# Binding a DUF2442 domain: acidic loops beside an aromatic patch

The site poses two chemical problems at once. One side is a stretch of loops and strands rich in carboxylates, which are costly to strip of water. The other is a helical surface with exposed aromatic and aliphatic side chains. A binder has to span both with a single fold.

The target is a DUF2442 domain-containing protein from Cytophagales. The structures and changes in binding reported here are all computed, and none is measured.

Target sequence: MIPQLTSVTATGKYTLNLLFADGLAGTLDLSDLAGKGVFKIWDEDDLFFHPYISETGSISWNEQVDIDATNAYLKIKGISFDDWRHRSLQYATD

Starting binder, a 90-residue minibinder: SRIYTEEQLFQIVRKMLVGIIGEKAWELTKDKVRSFIKKGLKIEDIDELFREKRILLKQMKAILKKNGINLSKETWAKINKALIIYMILR

This is the structural model for those sequences.
Amino acid sequence: MIPQLTSVTATGKYTLNLLFADGLAGTLDLSDLAGKGVFKIWDEDDLFFHPYISETGSISWNEQVDIDATNAYLKIKGISFDDWRHRSLQYATD
Amino acid sequence: SRIYTEEQLFQIVRKMLVGIIGEKAWELTKDKVRSFIKKGLKIEDIDELFREKRILLKQMKAILKKNGINLSKETWAKINKALIIYMILR
């Protein structure tokens, strides 16, 4: 089961603190996206520092700019999707 | 790992989503869901696949809202789980 994101806070350019319903907490570094494409807006009016959790559960800054919370969960947990997928299939067969 | 055809994956996802959102909401969104499933079978970069899932969720929300259907946050979490199951099975 993938836990829901319960808290998002910007702690610096370009880092977020995230908390999930299972208690997982960690930081996510988004500097590789900064200044690229739609993420250029992060630097306008300090928008990066005002993230929120959208109705569909994404990490959002406005209706157009967001990132996936499930992918963020795996990155904080330090597990690749392939590792997590193999673990998930292992449980299903046991 | 399991090997499923595109149609088998579509039927698996259809069954999950009909159970979560009902027939009317499914009928309104099914073409977008099929498109995601088909596209997802060709995507190798997992970040791109997660981005496509996020786009699908936003498209589904827009379609349903236009048709007077507003789903709860809990229901969106169930939809997300169903789409993750597809990503695991593909």

The binder meets the target through helices 3 and 4. Each mutant is made from the baseline, the best binder so far, and compared with it.

## Helix 3 and its neighbours on helix 4

Carrying F50L and K61V, the binder is predicted to be a weaker one than the baseline. Both mutations lie on helix 3. The ring of F50 rests against the target's D68, T70, N71, L74 and F81, and leucine falls short of the nonpolar L74 and F81. V61 gives up lysine's salt bridge to the target's E55, although the binder's K65 takes it over. Either mutation could be responsible, and neither is kept.

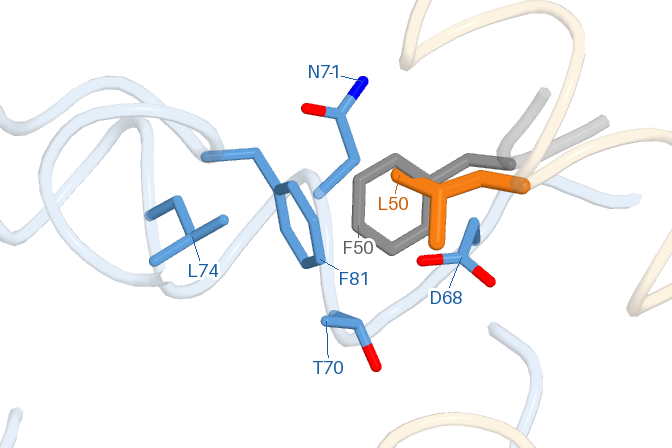
F50L beside the target's D68, T70, N71, L74 and F81, with the old side chain gray, the new one orange and target residues blue. The close-ups each come from a single predicted structure, whose polar contacts are dashed; the text counts only contacts that most of the models share.

Consider K81E, on helix 4. Relative to the baseline, predicted affinity is raised. Lysine only grazes the target's M1, and glutamate grazes M1 and I2. Elsewhere, the binder's R54 gains a salt bridge to the target's D68, while its D47 loses one to the target's K75. An acid may suit the target's nearby amino terminus better than a base does, but such light contacts do not establish the cause. K81E joins the baseline.

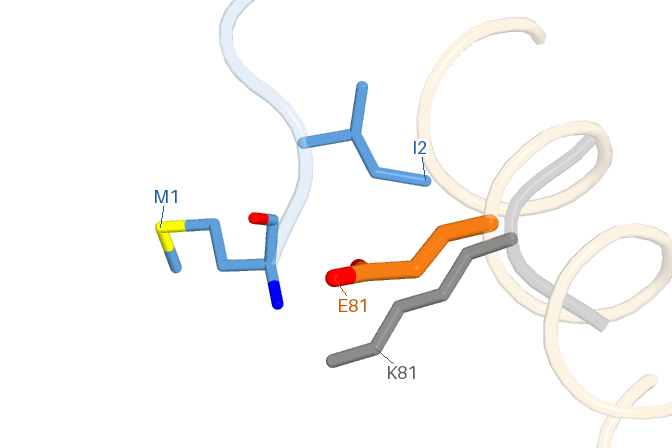
K81E beside the target's M1 and I2.

The binder is next altered by F50L and I88V, and its modelled grip is greatly loosened. L50 loses the ring's contacts with the target's T70 and F81. V88, near the end of helix 4, keeps isoleucine's neighbours on the target, W84, R85, S88 and L89. The visible loss is at position 50, though the smaller valine may also fill its space less well. Both are dropped.

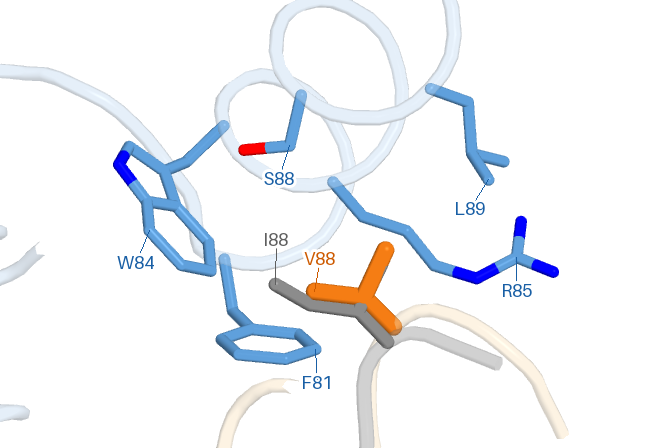
I88V with the target's F81, W84, R85, S88 and L89.

For F50I with K53N, the computed verdict on binding is strongly unfavorable. The baseline has a ring on the target's D68, T70, N71 and F81, and a salt bridge from K53 to that same D68. The mutant cannot be placed reliably on the target, so its contacts are unknown. Removing a broad ring and a charge from neighbouring turns plausibly leaves helix 3 poorly anchored. The baseline stands.

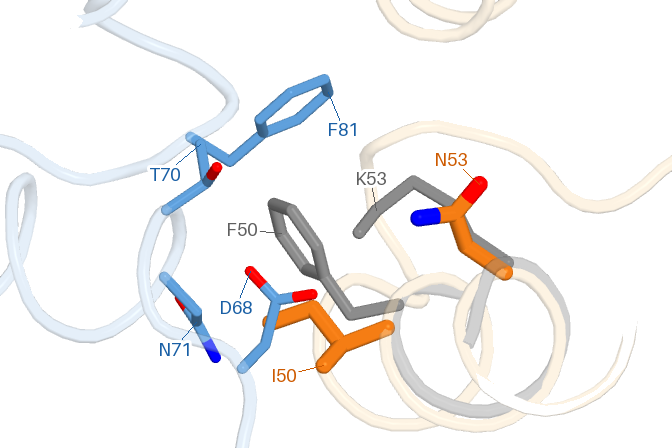
F50I and K53N, with the mutant laid onto the earlier design's pose, near the target's D68, T70, N71 and F81.

## The acidic edge and the aromatic patch

The pair K58M and M87E is predicted to weaken the interaction severely. On helix 3, K58 forms a salt bridge with the target's D66 and a hydrogen bond to the backbone of E63, and uncharged methionine merely brushes them. On helix 4, M87 lies against the target's F81, a ring that glutamate hardly reaches. Each mutation looks mismatched, one removing a charge beside acids and the other adding one beside an aromatic face. Neither is retained.

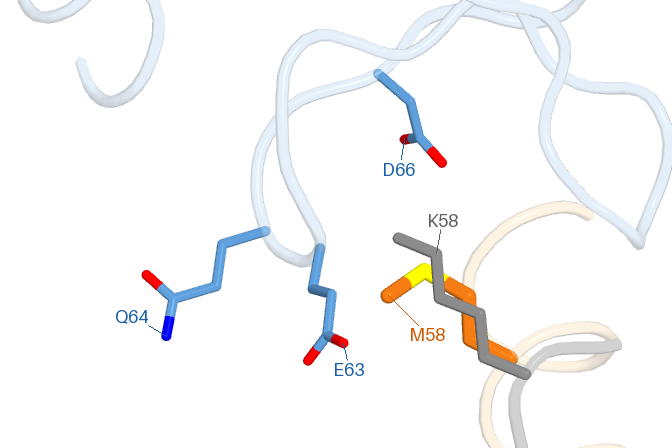
K58M near the target's E63, Q64 and D66.

For the I84Y mutant, we would expect binding far weaker than the baseline's. Isoleucine, on helix 4, sits against the target's I2, T70 and W84. Tyrosine keeps these, reaches the target's F81 and hydrogen-bonds to its W84. However, the binder's I88 loses touch with that tryptophan, and its R54 loses the salt bridge to D68. The bulky ring probably makes its new contacts by displacing its neighbours. I84 stays.

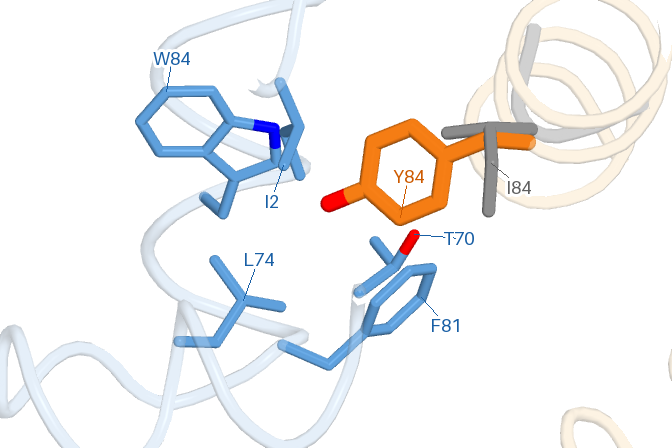
I84Y among the target's I2, T70, L74, F81 and W84.

Carrying I46P and I88L, the binder is predicted to bind more strongly than the baseline. P46, early in helix 3 where proline is more easily tolerated, keeps isoleucine's contact with the target's F81. L88 trades the target's L89 for that same F81, while still meeting W84, R85 and S88. The binder's F50 regains the target's L74 and D47 regains its salt bridge to K75, though R54 loses its own to D68. Closer enclosure of the target's F81 may explain the gain, which cannot be assigned to either mutation alone. Both enter the baseline.

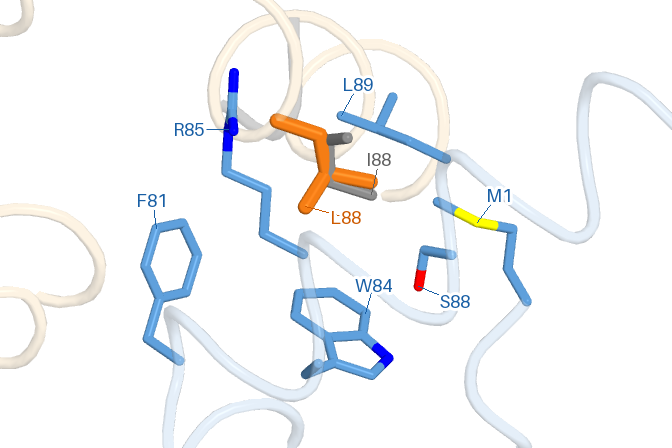
I88L with the target's M1, F81, W84, R85, S88 and L89.

## The surface under position 50

Consider F50S with L89F. Predicted affinity is sharply lowered. F50 spans the target's surface from D68 to F81, whereas the binder's L89, at the end of helix 4, only skims the target's R85 and L89. The mutant has no trustworthy bound structure. Serine is too small to cover what the ring covers, which makes it the likelier cause, though F89 may contribute. Neither is carried forward.

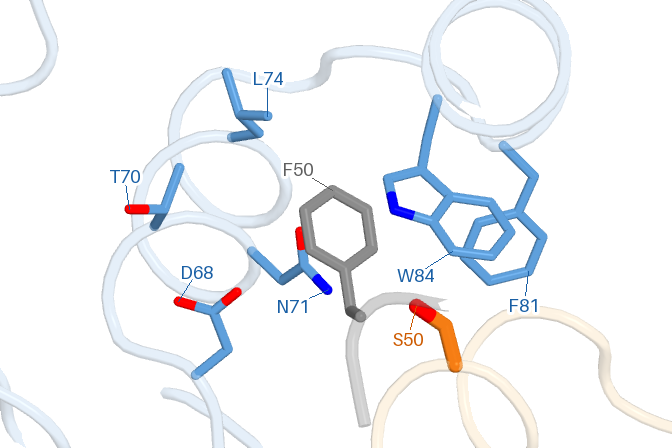
F50S and the target's D68, T70, N71, L74, F81 and W84.

The binder is altered by F50Q and K61N, and its predicted hold slackens greatly. Q50 hydrogen-bonds to the target's N71 but abandons the ring's other partners, and the binder's D47 loses its bonds to N71 and K75. N61 replaces a salt bridge to the target's E55 with a hydrogen bond, as the binder's K65 again pairs with that acid. The new polar bonds apparently cannot repay what is lost, and the baseline is unchanged.

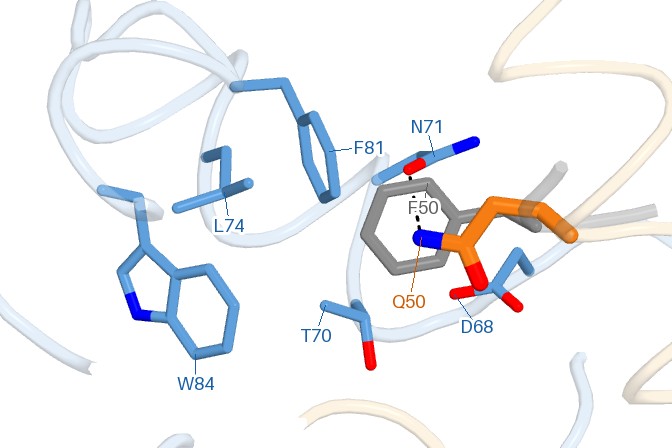
F50Q and the target's D68, T70, N71, L74, F81 and W84.

For F50W alone, the computed verdict is unfavorable. Tryptophan keeps all of phenylalanine's partners, reaches the target's W84 and hydrogen-bonds to N71. The binder's D47, one turn away, meanwhile loses its own hydrogen bond to N71 and its salt bridge to K75. The larger ring seems to gain contact at its neighbour's expense, suggesting that size matters here as well as aromatic character. F50 stays.

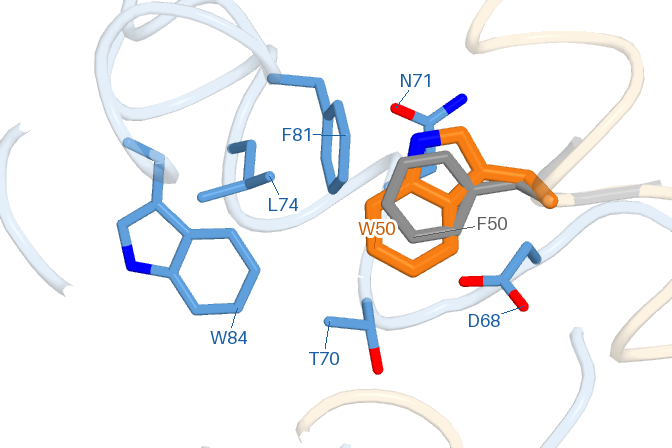
F50W and the target's D68, T70, N71, L74, F81 and W84.

## The acidic loops

K58F is predicted to weaken the interaction greatly. The lysine's salt bridge to the target's D66 disappears, and phenylalanine makes only glancing contact with E63. This mutation comes alone and agrees with the mutant containing K58M, so these acids appear to need a cation opposite them. It is discarded.

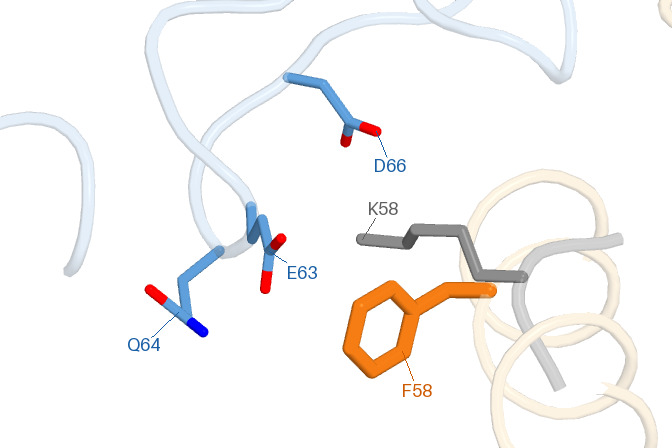
K58F near the target's E63, Q64 and D66.

For the mutant with K58R and K61L, we would expect binding stronger than the baseline's. Arginine preserves the salt bridge to the target's D66 and also lies against that residue, as its broad, flat guanidinium group allows. L61 keeps contact with the target's T56 and leaves E55 to the binder's K65. That handover also occurs in the mutants with V61 and N61, so it is unlikely to explain the gain by itself. The two mutations join the baseline together, their shares unresolved.

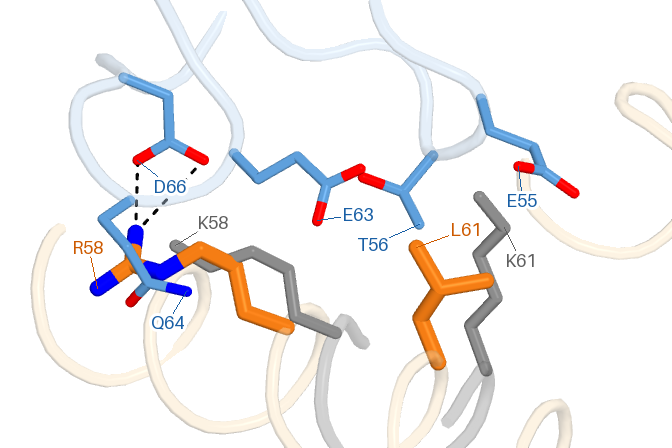
K58R and K61L with the target's E55, T56, E63, Q64 and D66.

## The rim and its ties to the centre

Carrying L89K, the binder is expected to bind about as well as the baseline. Leucine is at the fringe of the target's R85 and L89, and lysine just grazes R85. A largely exposed position can plausibly accept either chemistry. The baseline keeps its leucine.

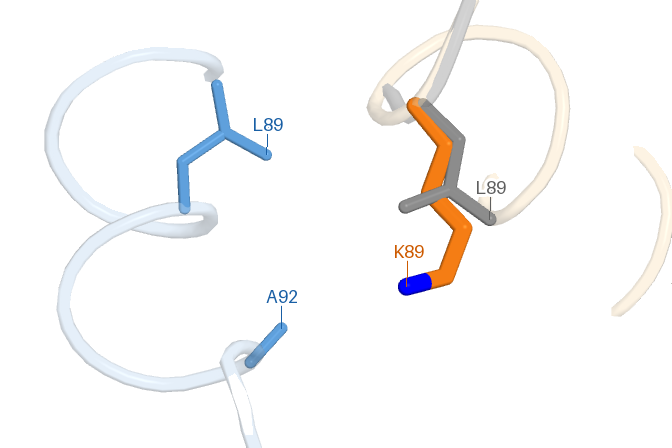
L89K near the target's L89 and A92.

Consider F50L with L57Q. Modelled affinity is much lowered. L50 retains only the target's T70 and N71, losing D68, L74 and F81. Further along helix 3, L57 lightly touches the target's T56, and glutamine lightly touches T56 and D68. The shrunken contact at position 50 echoes the other F50L mutants, though a cost from Q57 cannot be excluded. Both are set aside.

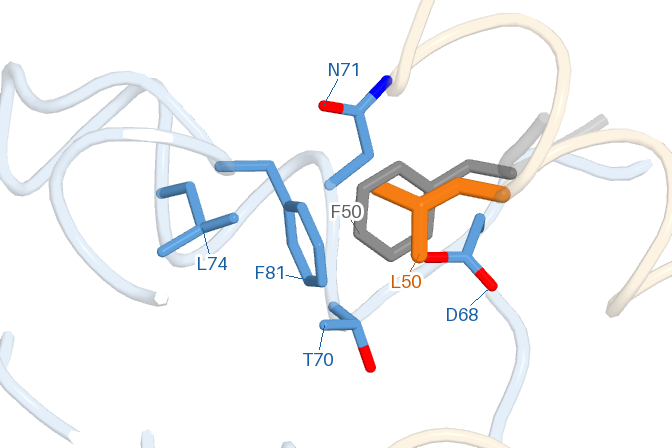
F50L with the target's D68, T70, N71, L74 and F81.

The binder is altered by E81N and R90E, and its computed grip is greatly loosened. N81 sits closer to the target's M1 than glutamate does, and the terminal E90 keeps arginine's backbone hydrogen bond to the target's R85. These local contacts do not explain the decline. Farther off, the binder's R54 loses hydrogen bonds to the target's T56 and S58, and its R58 lies less closely against D66, which hints at a shifted pose. Neither mutation is kept.

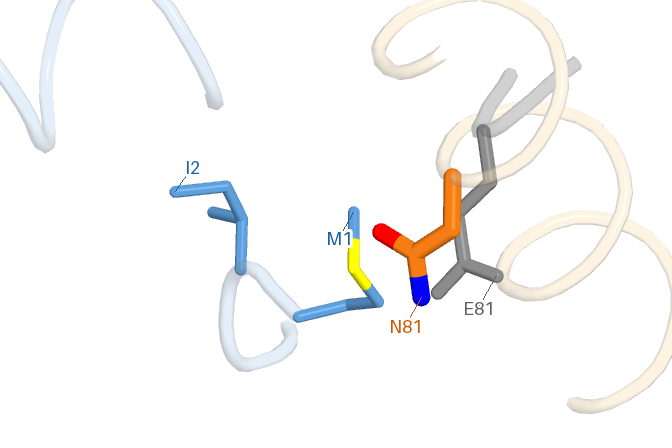
E81N beside the target's M1 and I2.

For R58K with L88M, the predicted effect on binding is unfavorable. K58 still pairs with the target's D66, and M88 keeps leucine's contacts with the target's F81, W84 and R85. The losses fall on the binder's R54, which gives up hydrogen bonds to the target's T56 and S58 and contact with D68. Either conservative change may subtly alter how the helices sit, and the baseline is retained.

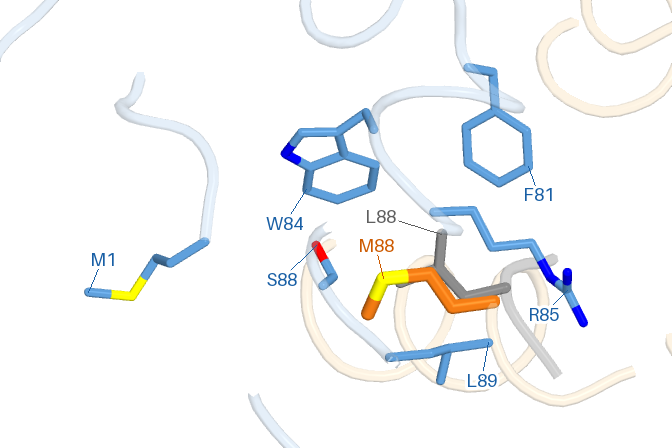
L88M with the target's M1, F81, W84, R85, S88 and L89.

## What the site asks of a binder

The best design carries I46P, K58R, K61L, K81E and I88L. It is predicted to bind far better than the starting binder, with a confidently modelled interface.

Final sequence: SRIYTEEQLFQIVRKMLVGIIGEKAWELTKDKVRSFIKKGLKIEDPDELFREKRILLRQMLAILKKNGINLSKETWAKINEALIIYMLLR

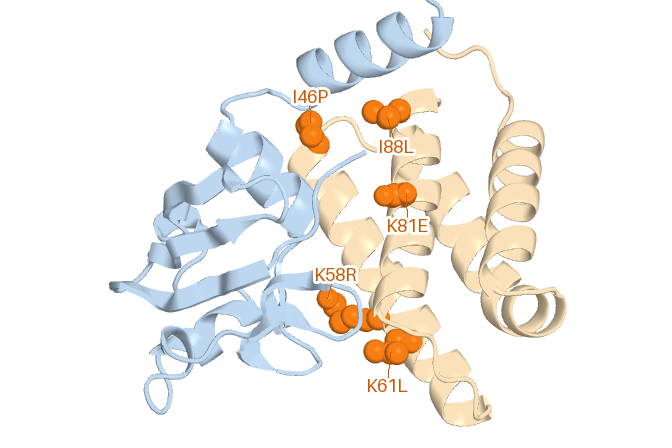
The final complex, with the target pale blue, the binder pale orange and side chains that differ from the start as orange spheres.

The predictions favor phenylalanine at binder position 50, reaching from the target's D68 to its L74 and F81. Every mutant that replaces it fares worse, although only tryptophan is tried alone. Around it, they favor moderately sized nonpolar side chains, with the binder's P46, I84, M87 and L88 covering the target's F81 and W84.

Opposite the acids, they favor cations: the binder's K53 facing the target's D68, R54 and R58 facing D66, and K65 facing E55, with leucine acceptable at 61. The binder's D47 and N80 add polar links to the target's N71, K75 and T70. At the rim, glutamate is preferred to lysine at binder position 81, while position 89 takes leucine or lysine.

The predictions argue against an uncharged side chain at binder position 58, a smaller or polar one at 50, and oversized rings at 50 or 84, whose extra contacts come with the loss of their neighbours' bonds.